# Nanobody substitutions against a PIN domain protein

The target was a PIN domain-containing protein from Alphaproteobacteria.

Target sequence: MRLLLDTHILLWATLATARLSRGERACLDAATEGVTVSAVALWELRLKWSTLHASGERKGPASPQVVAAAVEDIGWPMLPLLPRHAIAPLDPPLDHRDPFDELLLVQAQVEGCRLLTRDARLLGDPLAIGG

Starting nanobody, numbered sequentially along the chain: QVQLVESGGGLVQAGGSLRLSCAASGFTFSILFMHWYRQAPGKEREWVAAIDDSGGLTHYADSVKGRFTISRDNAKNTVYLQMNSLKPEDTAVYYCNVIVEEEEGIFTDYWGQGTQVTVSA

Modelled complex:
């Protein structure tokens, strides 16, 4: 099984592994065809890191620079955003139209990966896998 | 009140070593990450090192890899930065940064006042 990580799983896997469930860690360990990290996830981290709530708190806990350094240390390959990812329709479509969720699922569809996530809204998709 | 207090800065010759400390107190929320940043005069603040809540996961900027080591003592809520083989380019104010998740998706970063490190040629 080849895994693609959603942004929250990526964040925890690189910076706070205690936040991963036992099942999520087992999925990462059992990824015999490898774990891939999307550049789209780094861009989402960038937006959350640079964006504040109205009250001044951040929407994300880490800069993309920190996470990218961690991915390099672990040795997981980075999947770029390619034209085929931007063009391909998602089948089945998402009920919820978060552009980052849609892009990650399309990348999983095109590249033959399963998307590791804990988001209940995504776990109904046949490509999504939970821990 | 939330407090971050850095210490251990000073003047050192190139090739020397310093150990910085950052003591964290007054938090009612779980600390997610602890970082060191630095800012040289006229430059943007840059990330130096990160450590997770358990201390088992550490990451470094390329410019300091192999020379700097981050560690923490959770019993004291203190993070350390051991800086070896110091270069004049390491001259900066070093800041401790703590990230706290107050609610799901809501993050607050706290900063100390900084400690000056000056590395002479």

All structures and binding outcomes here are computer predictions, not measurements.

## CDR3 and the target loop around R58

The first mutant, I99→V/D109→Q in the nanobody's CDR3, was predicted to improve binding and became the working design. D109 had formed a salt bridge with the target's R58. Glutamine gave up that charge pairing, but hydrogen-bonded to the target backbone at W49, R58 and K59 and packed against those residues. The smaller V99 kept its contact with the target's P61 and lost the one with W49. Nearby, the nanobody's T108 gained a hydrogen bond to the target's H53. The backbone bonding looked like the main gain, although this pair alone could not separate the two substitutions.

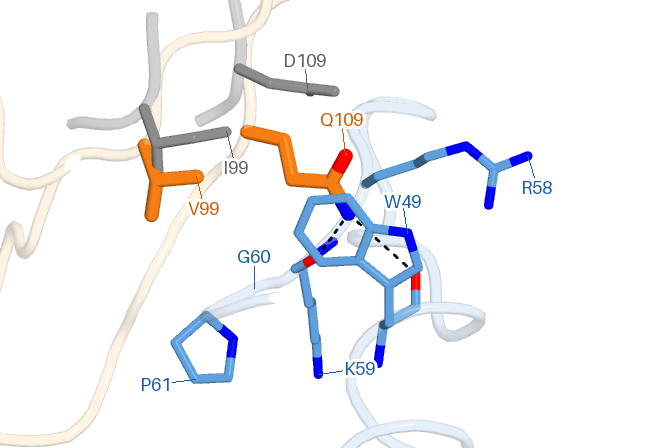
I99→V/D109→Q beside the target's W49 and R58 to P61, with old side chains in gray, new ones in orange and target residues in blue. Dashes in these pictures mark polar contacts in a single prediction; some don't hold up in repeat predictions, and the text doesn't count them.

Y110→N, one step further along CDR3, ranked lower than the working design. Tyrosine had rested against E57 in the target loop, whereas the shorter asparagine found no lasting contact. The nanobody's T108 also came away from the target's H53 and E57, suggesting that the ring helped seat its neighbors.

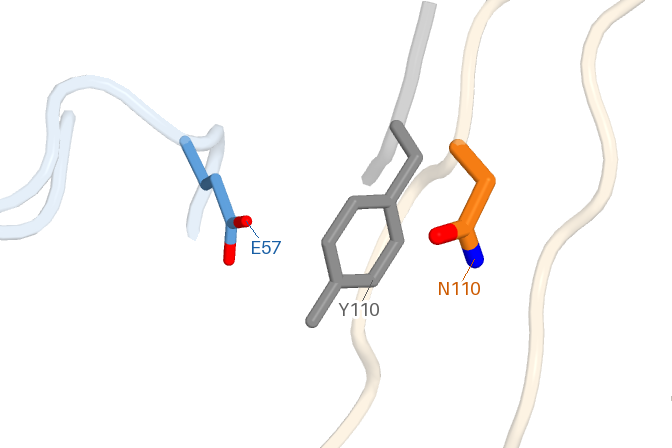
Y110→N near the target's E57.

Y110→L also came out behind in the prediction. Leucine made no steady contact with the target, and the nanobody lost the hydrogen bonds from T108 to H53 and from Q109 to the W49 backbone. Nonpolar bulk alone apparently could not replace tyrosine beside a glutamate.

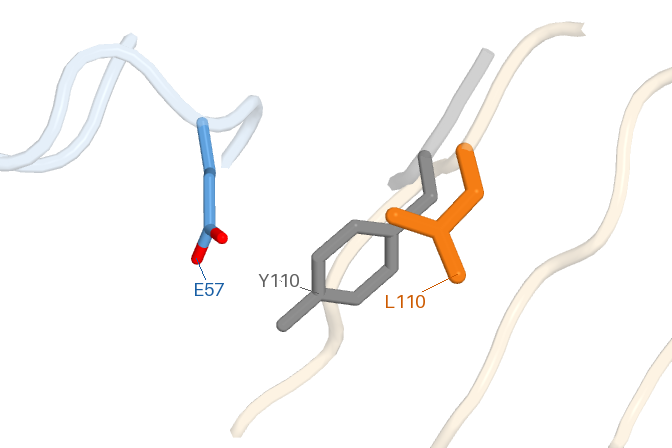
Y110→L with the target's E57.

Q109→D, which restored the original aspartate while keeping V99, was predicted to impair binding severely. The salt bridge with the target's R58 returned, but this position lost its backbone hydrogen bonds, and T108 lost its hold on the target's H53. This isolated the value of glutamine. Its longer, neutral side chain can both donate and accept hydrogen bonds, which probably suited the loop's backbone better than a charge suited its arginine.

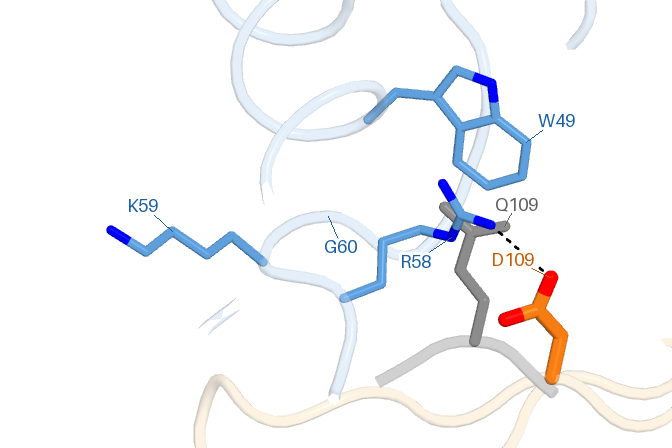
Q109→D among the target's W49, R58, K59 and G60.

With Y110→H, the nanobody was less likely to bind, by the model. Histidine kept an aromatic ring but only grazed the target's E57. Together with asparagine and leucine, it suggested that this position needed the reach of tyrosine.

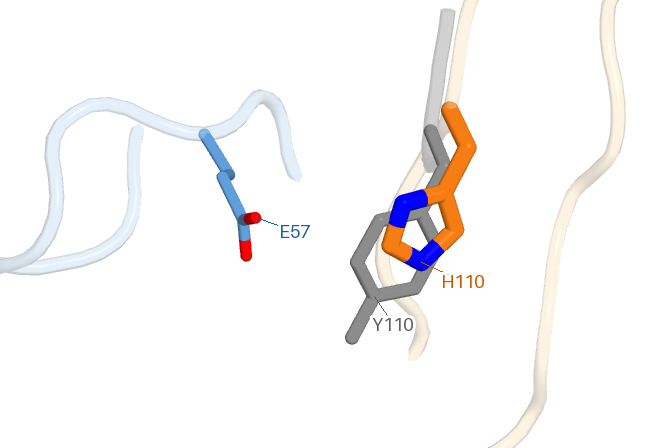
Y110→H alongside the target's E57.

T108→K, also in CDR3, ranked about level with the working design and was not kept. Threonine had hydrogen-bonded to the target's H53 and packed against H53 and E57. Lysine exchanged those contacts for a salt bridge with E57, while the adjacent Q109 lost its bonds to the target backbone at W49 and R58. The new charge pair seemed only to offset what it displaced.

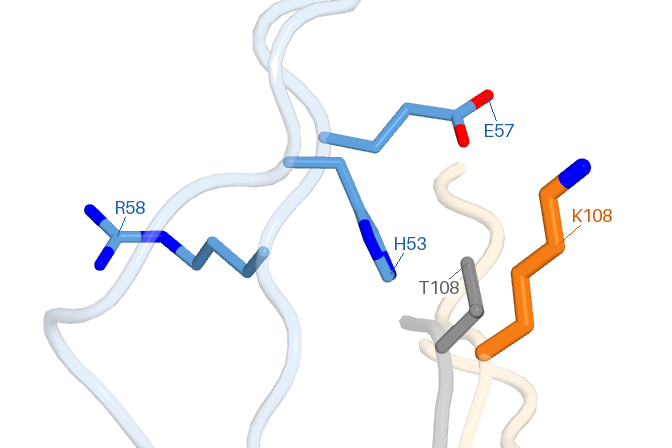
T108→K with the target's H53, E57 and R58.

## CDR1, CDR3 and the target's nonpolar surface

F33→V/Y110→D, spanning CDR1 and CDR3, came out far behind in the prediction. F33 had covered a nonpolar patch formed by the target's L11, L15, A16 and P61, but valine merely brushed L15. D110 made no lasting contact and put a negative charge where tyrosine had met the target's acidic E57. Either substitution could have hurt, and their shares could not be separated.

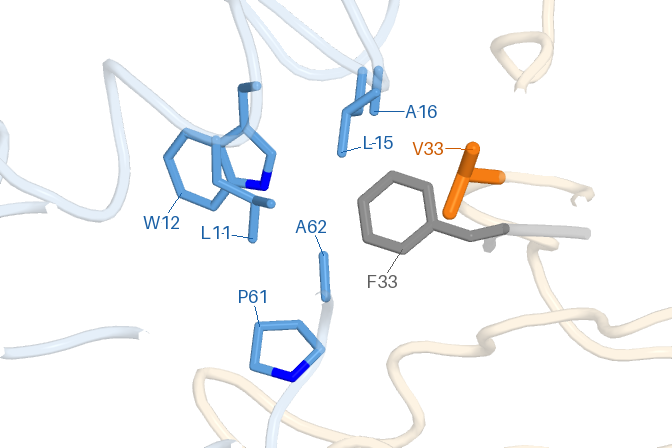
F33→V beside the target's L11, W12, L15, A16, P61 and A62.

The CDR3 pair F107→E/Q109→L was predicted to impair binding. F107 had packed against the target's W12 and P61, with a backbone hydrogen bond to H53, and glutamate retained only the P61 contact. L109 packed against the target's W49, G60 and P61 but made none of glutamine's hydrogen bonds. The mutant thus placed a charge on a nonpolar surface and a hydrocarbon beside polar backbone groups, both plausible costs.

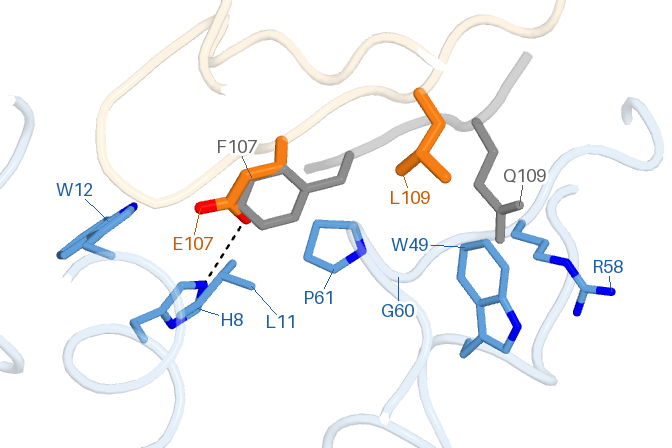
F107→E/Q109→L among target residues including W12, W49, R58 and P61.

I106→D, in the middle of CDR3, ranked higher and was carried into the working design. Isoleucine had no steady target contact by this stage, and aspartate only skimmed the target's H53, so the contacts did not explain the gain. An exposed loop position may simply have suited a water-friendly side chain.

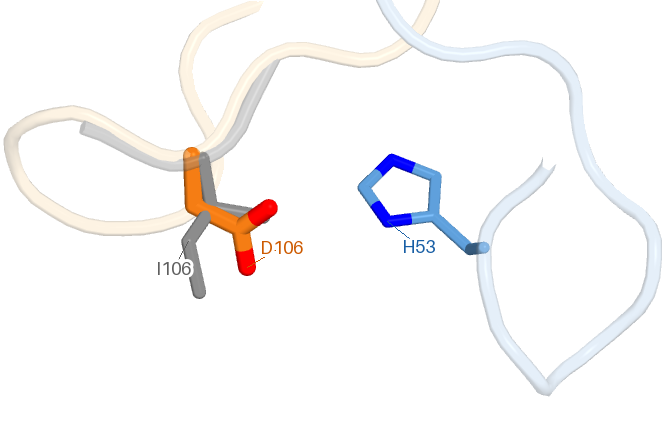
I106→D near the target's H53.

N97→W/Q109→Y, toward opposite ends of CDR3, made the nanobody much less likely to bind, by the model. Tryptophan packed against the target's W49, as asparagine had. Y109 lay against the target's E57 and R58 and bonded to the R58 backbone, but lacked glutamine's bonds to W49 and K59. The nanobody's V99, which touched W49 in the working design, lost that contact. The large rings may have crowded this area, though neither could be blamed individually.

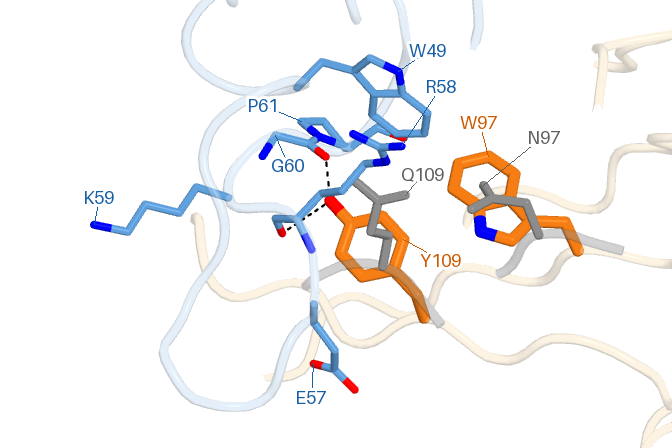
N97→W/Q109→Y with the target's W49 and E57 to P61.

## CDR1 and CDR2 around the target's L15

F33→Y/L57→V, in CDR1 and CDR2, ranked far lower than the working design. Y33 kept contact with the target's L15 and P61 and hydrogen-bonded to the P61 backbone, but left L11 and A16. The nanobody's L57 had only grazed the target's A13, T14 and T17, and valine grazed T14 alone. The contacts changed more at position 33, although the pair did not establish the cause.

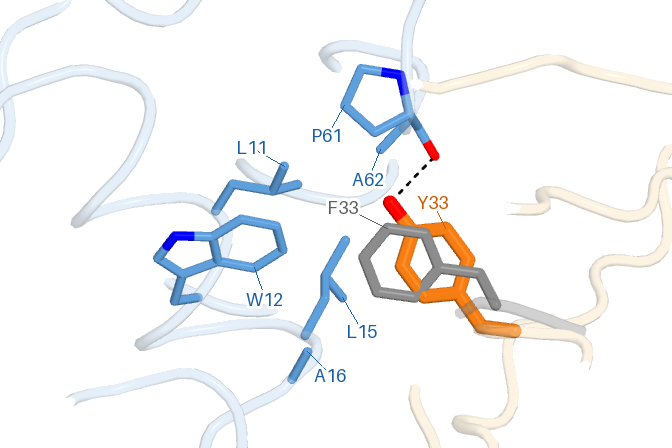
F33→Y facing the target's L11, W12, L15, A16, P61 and A62.

On its own, F33→T was predicted to impair binding sharply. The model could not place this mutant on the target with confidence, so its contacts could not be interpreted. A small polar side chain probably could not cover the nonpolar patch that phenylalanine had occupied.

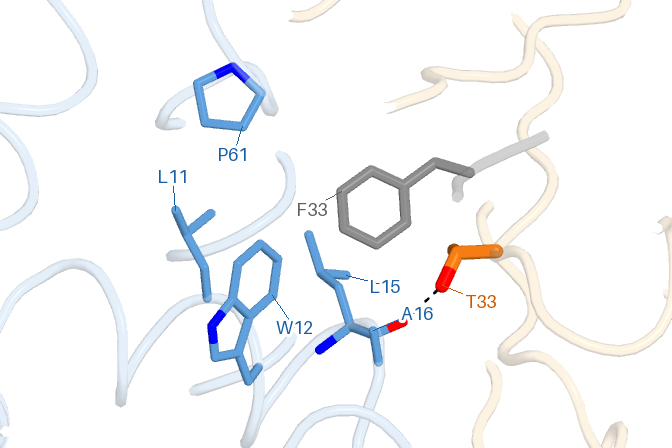
F33→T with the target's L11, W12, L15, A16 and P61.

G56→I/L57→T, in CDR2, came out ahead in the prediction, and both substitutions joined the working design. In place of leucine's glancing contacts, T57 packed against the target's L15 and hydrogen-bonded to both the backbone and side chain of T17. The nanobody's D52 also settled against the target's A16. Threonine offers a hydroxyl and a methyl group, a reasonable match for this partly polar stretch of helix. Position 56 had no steady contact as either glycine or isoleucine, but an effect on the loop's shape could not be excluded.

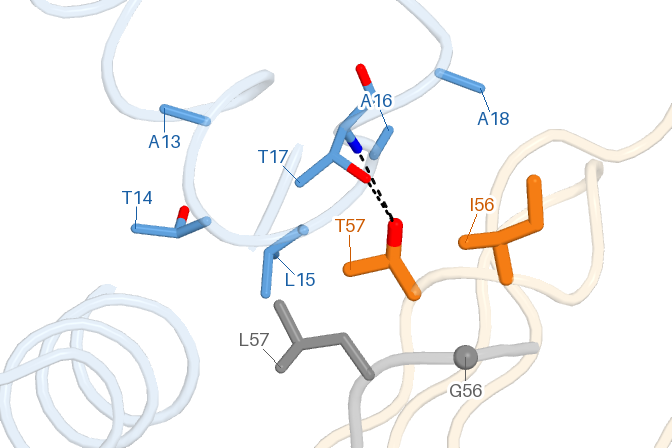
G56→I/L57→T beside target residues A13 to A18.

## The target's W49 and neighboring surfaces

N97→F, at the base of CDR3, left the nanobody less likely to bind, by the model. Both side chains packed against the target's W49, so the ring brought no new partner. Over in CDR2, D53 lost its salt bridge with the target's R19, and T57 came off L15. The added bulk may have shifted how the whole nanobody sat.

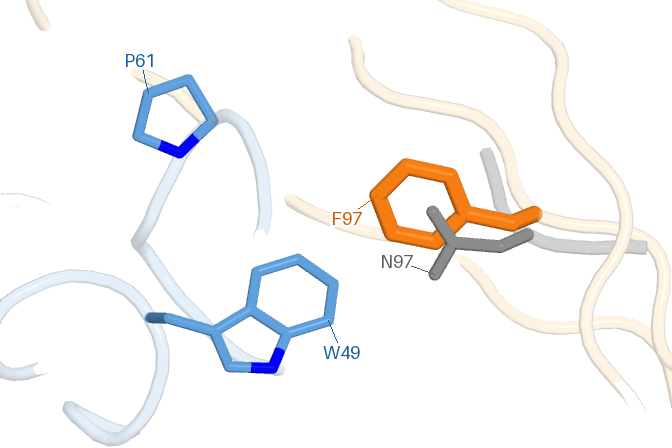
N97→F beside the target's W49 and P61.

F33→Y, now tested alone, ranked far lower. Tyrosine hydrogen-bonded to the target backbone at P61 and A62 and still touched L15, but gave up phenylalanine's packing on L11 and A16. The nanobody's D52 and T57 also lost packing contacts. The added hydroxyl seemed to draw the ring away from its nonpolar seat, and the new hydrogen bonds did not compensate.

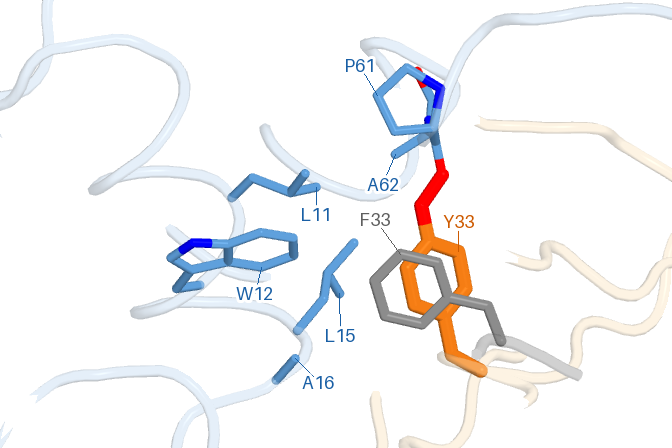
F33→Y with the target's L11, W12, L15, A16, P61 and A62.

F33→S/T108→Y, in CDR1 and CDR3, came out far behind in the prediction. Serine scarcely reached the target's L15 and left L11 and A16 altogether. Y108 still packed against the target's H53 and E57, but without threonine's hydrogen bond to H53. The result fitted the other replacements of F33, though Y108 may have contributed.

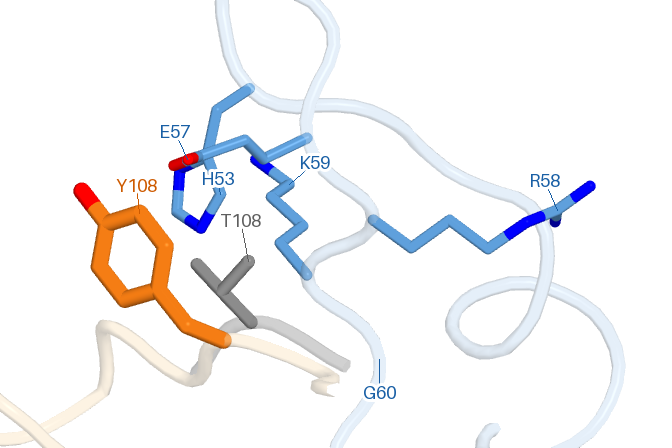
T108→Y with the target's H53 and E57 to G60.

## The whole interface

The best design carried G56→I/L57→T/I99→V/I106→D/D109→Q. It ranked far higher than the starting nanobody, and its interface was predicted with confidence.

Final sequence: QVQLVESGGGLVQAGGSLRLSCAASGFTFSILFMHWYRQAPGKEREWVAAIDDSGITTHYADSVKGRFTISRDNAKNTVYLQMNSLKPEDTAVYYCNVVVEEEEGDFTQYWGQGTQVTVSA

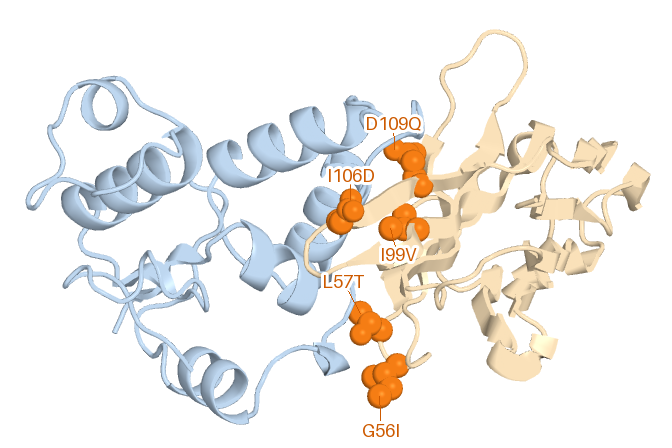
The final complex, with the target in pale blue, the nanobody in pale orange and side chains that differ from the start as orange spheres.

Against this target, the predictions favored phenylalanine at nanobody position 33, covering the target's L11, L15 and A16. F107 packed on the adjoining L11, W12, G60 and P61, though it was only replaced as part of a pair. Along the target loop, they favored glutamine at 109 for backbone hydrogen bonds and tyrosine at 110 to reach E57, with which it hydrogen-bonded in the final design. Position 108 accepted threonine or lysine, and 106 did better with aspartate than isoleucine. In CDR2, T57 bonded to the target's T17 and was favored together with I56.

Other contacts went untested, including the nanobody's W47 on the target's V66 and A69, and salt bridges from D53 and E101 to the target's R19 and from K65 to its D73. The changes to avoid, by these predictions, were smaller or hydroxyl-bearing side chains at 33, large rings at 97, shorter side chains at 110, and trading the backbone hydrogen bonds of Q109 for a salt bridge.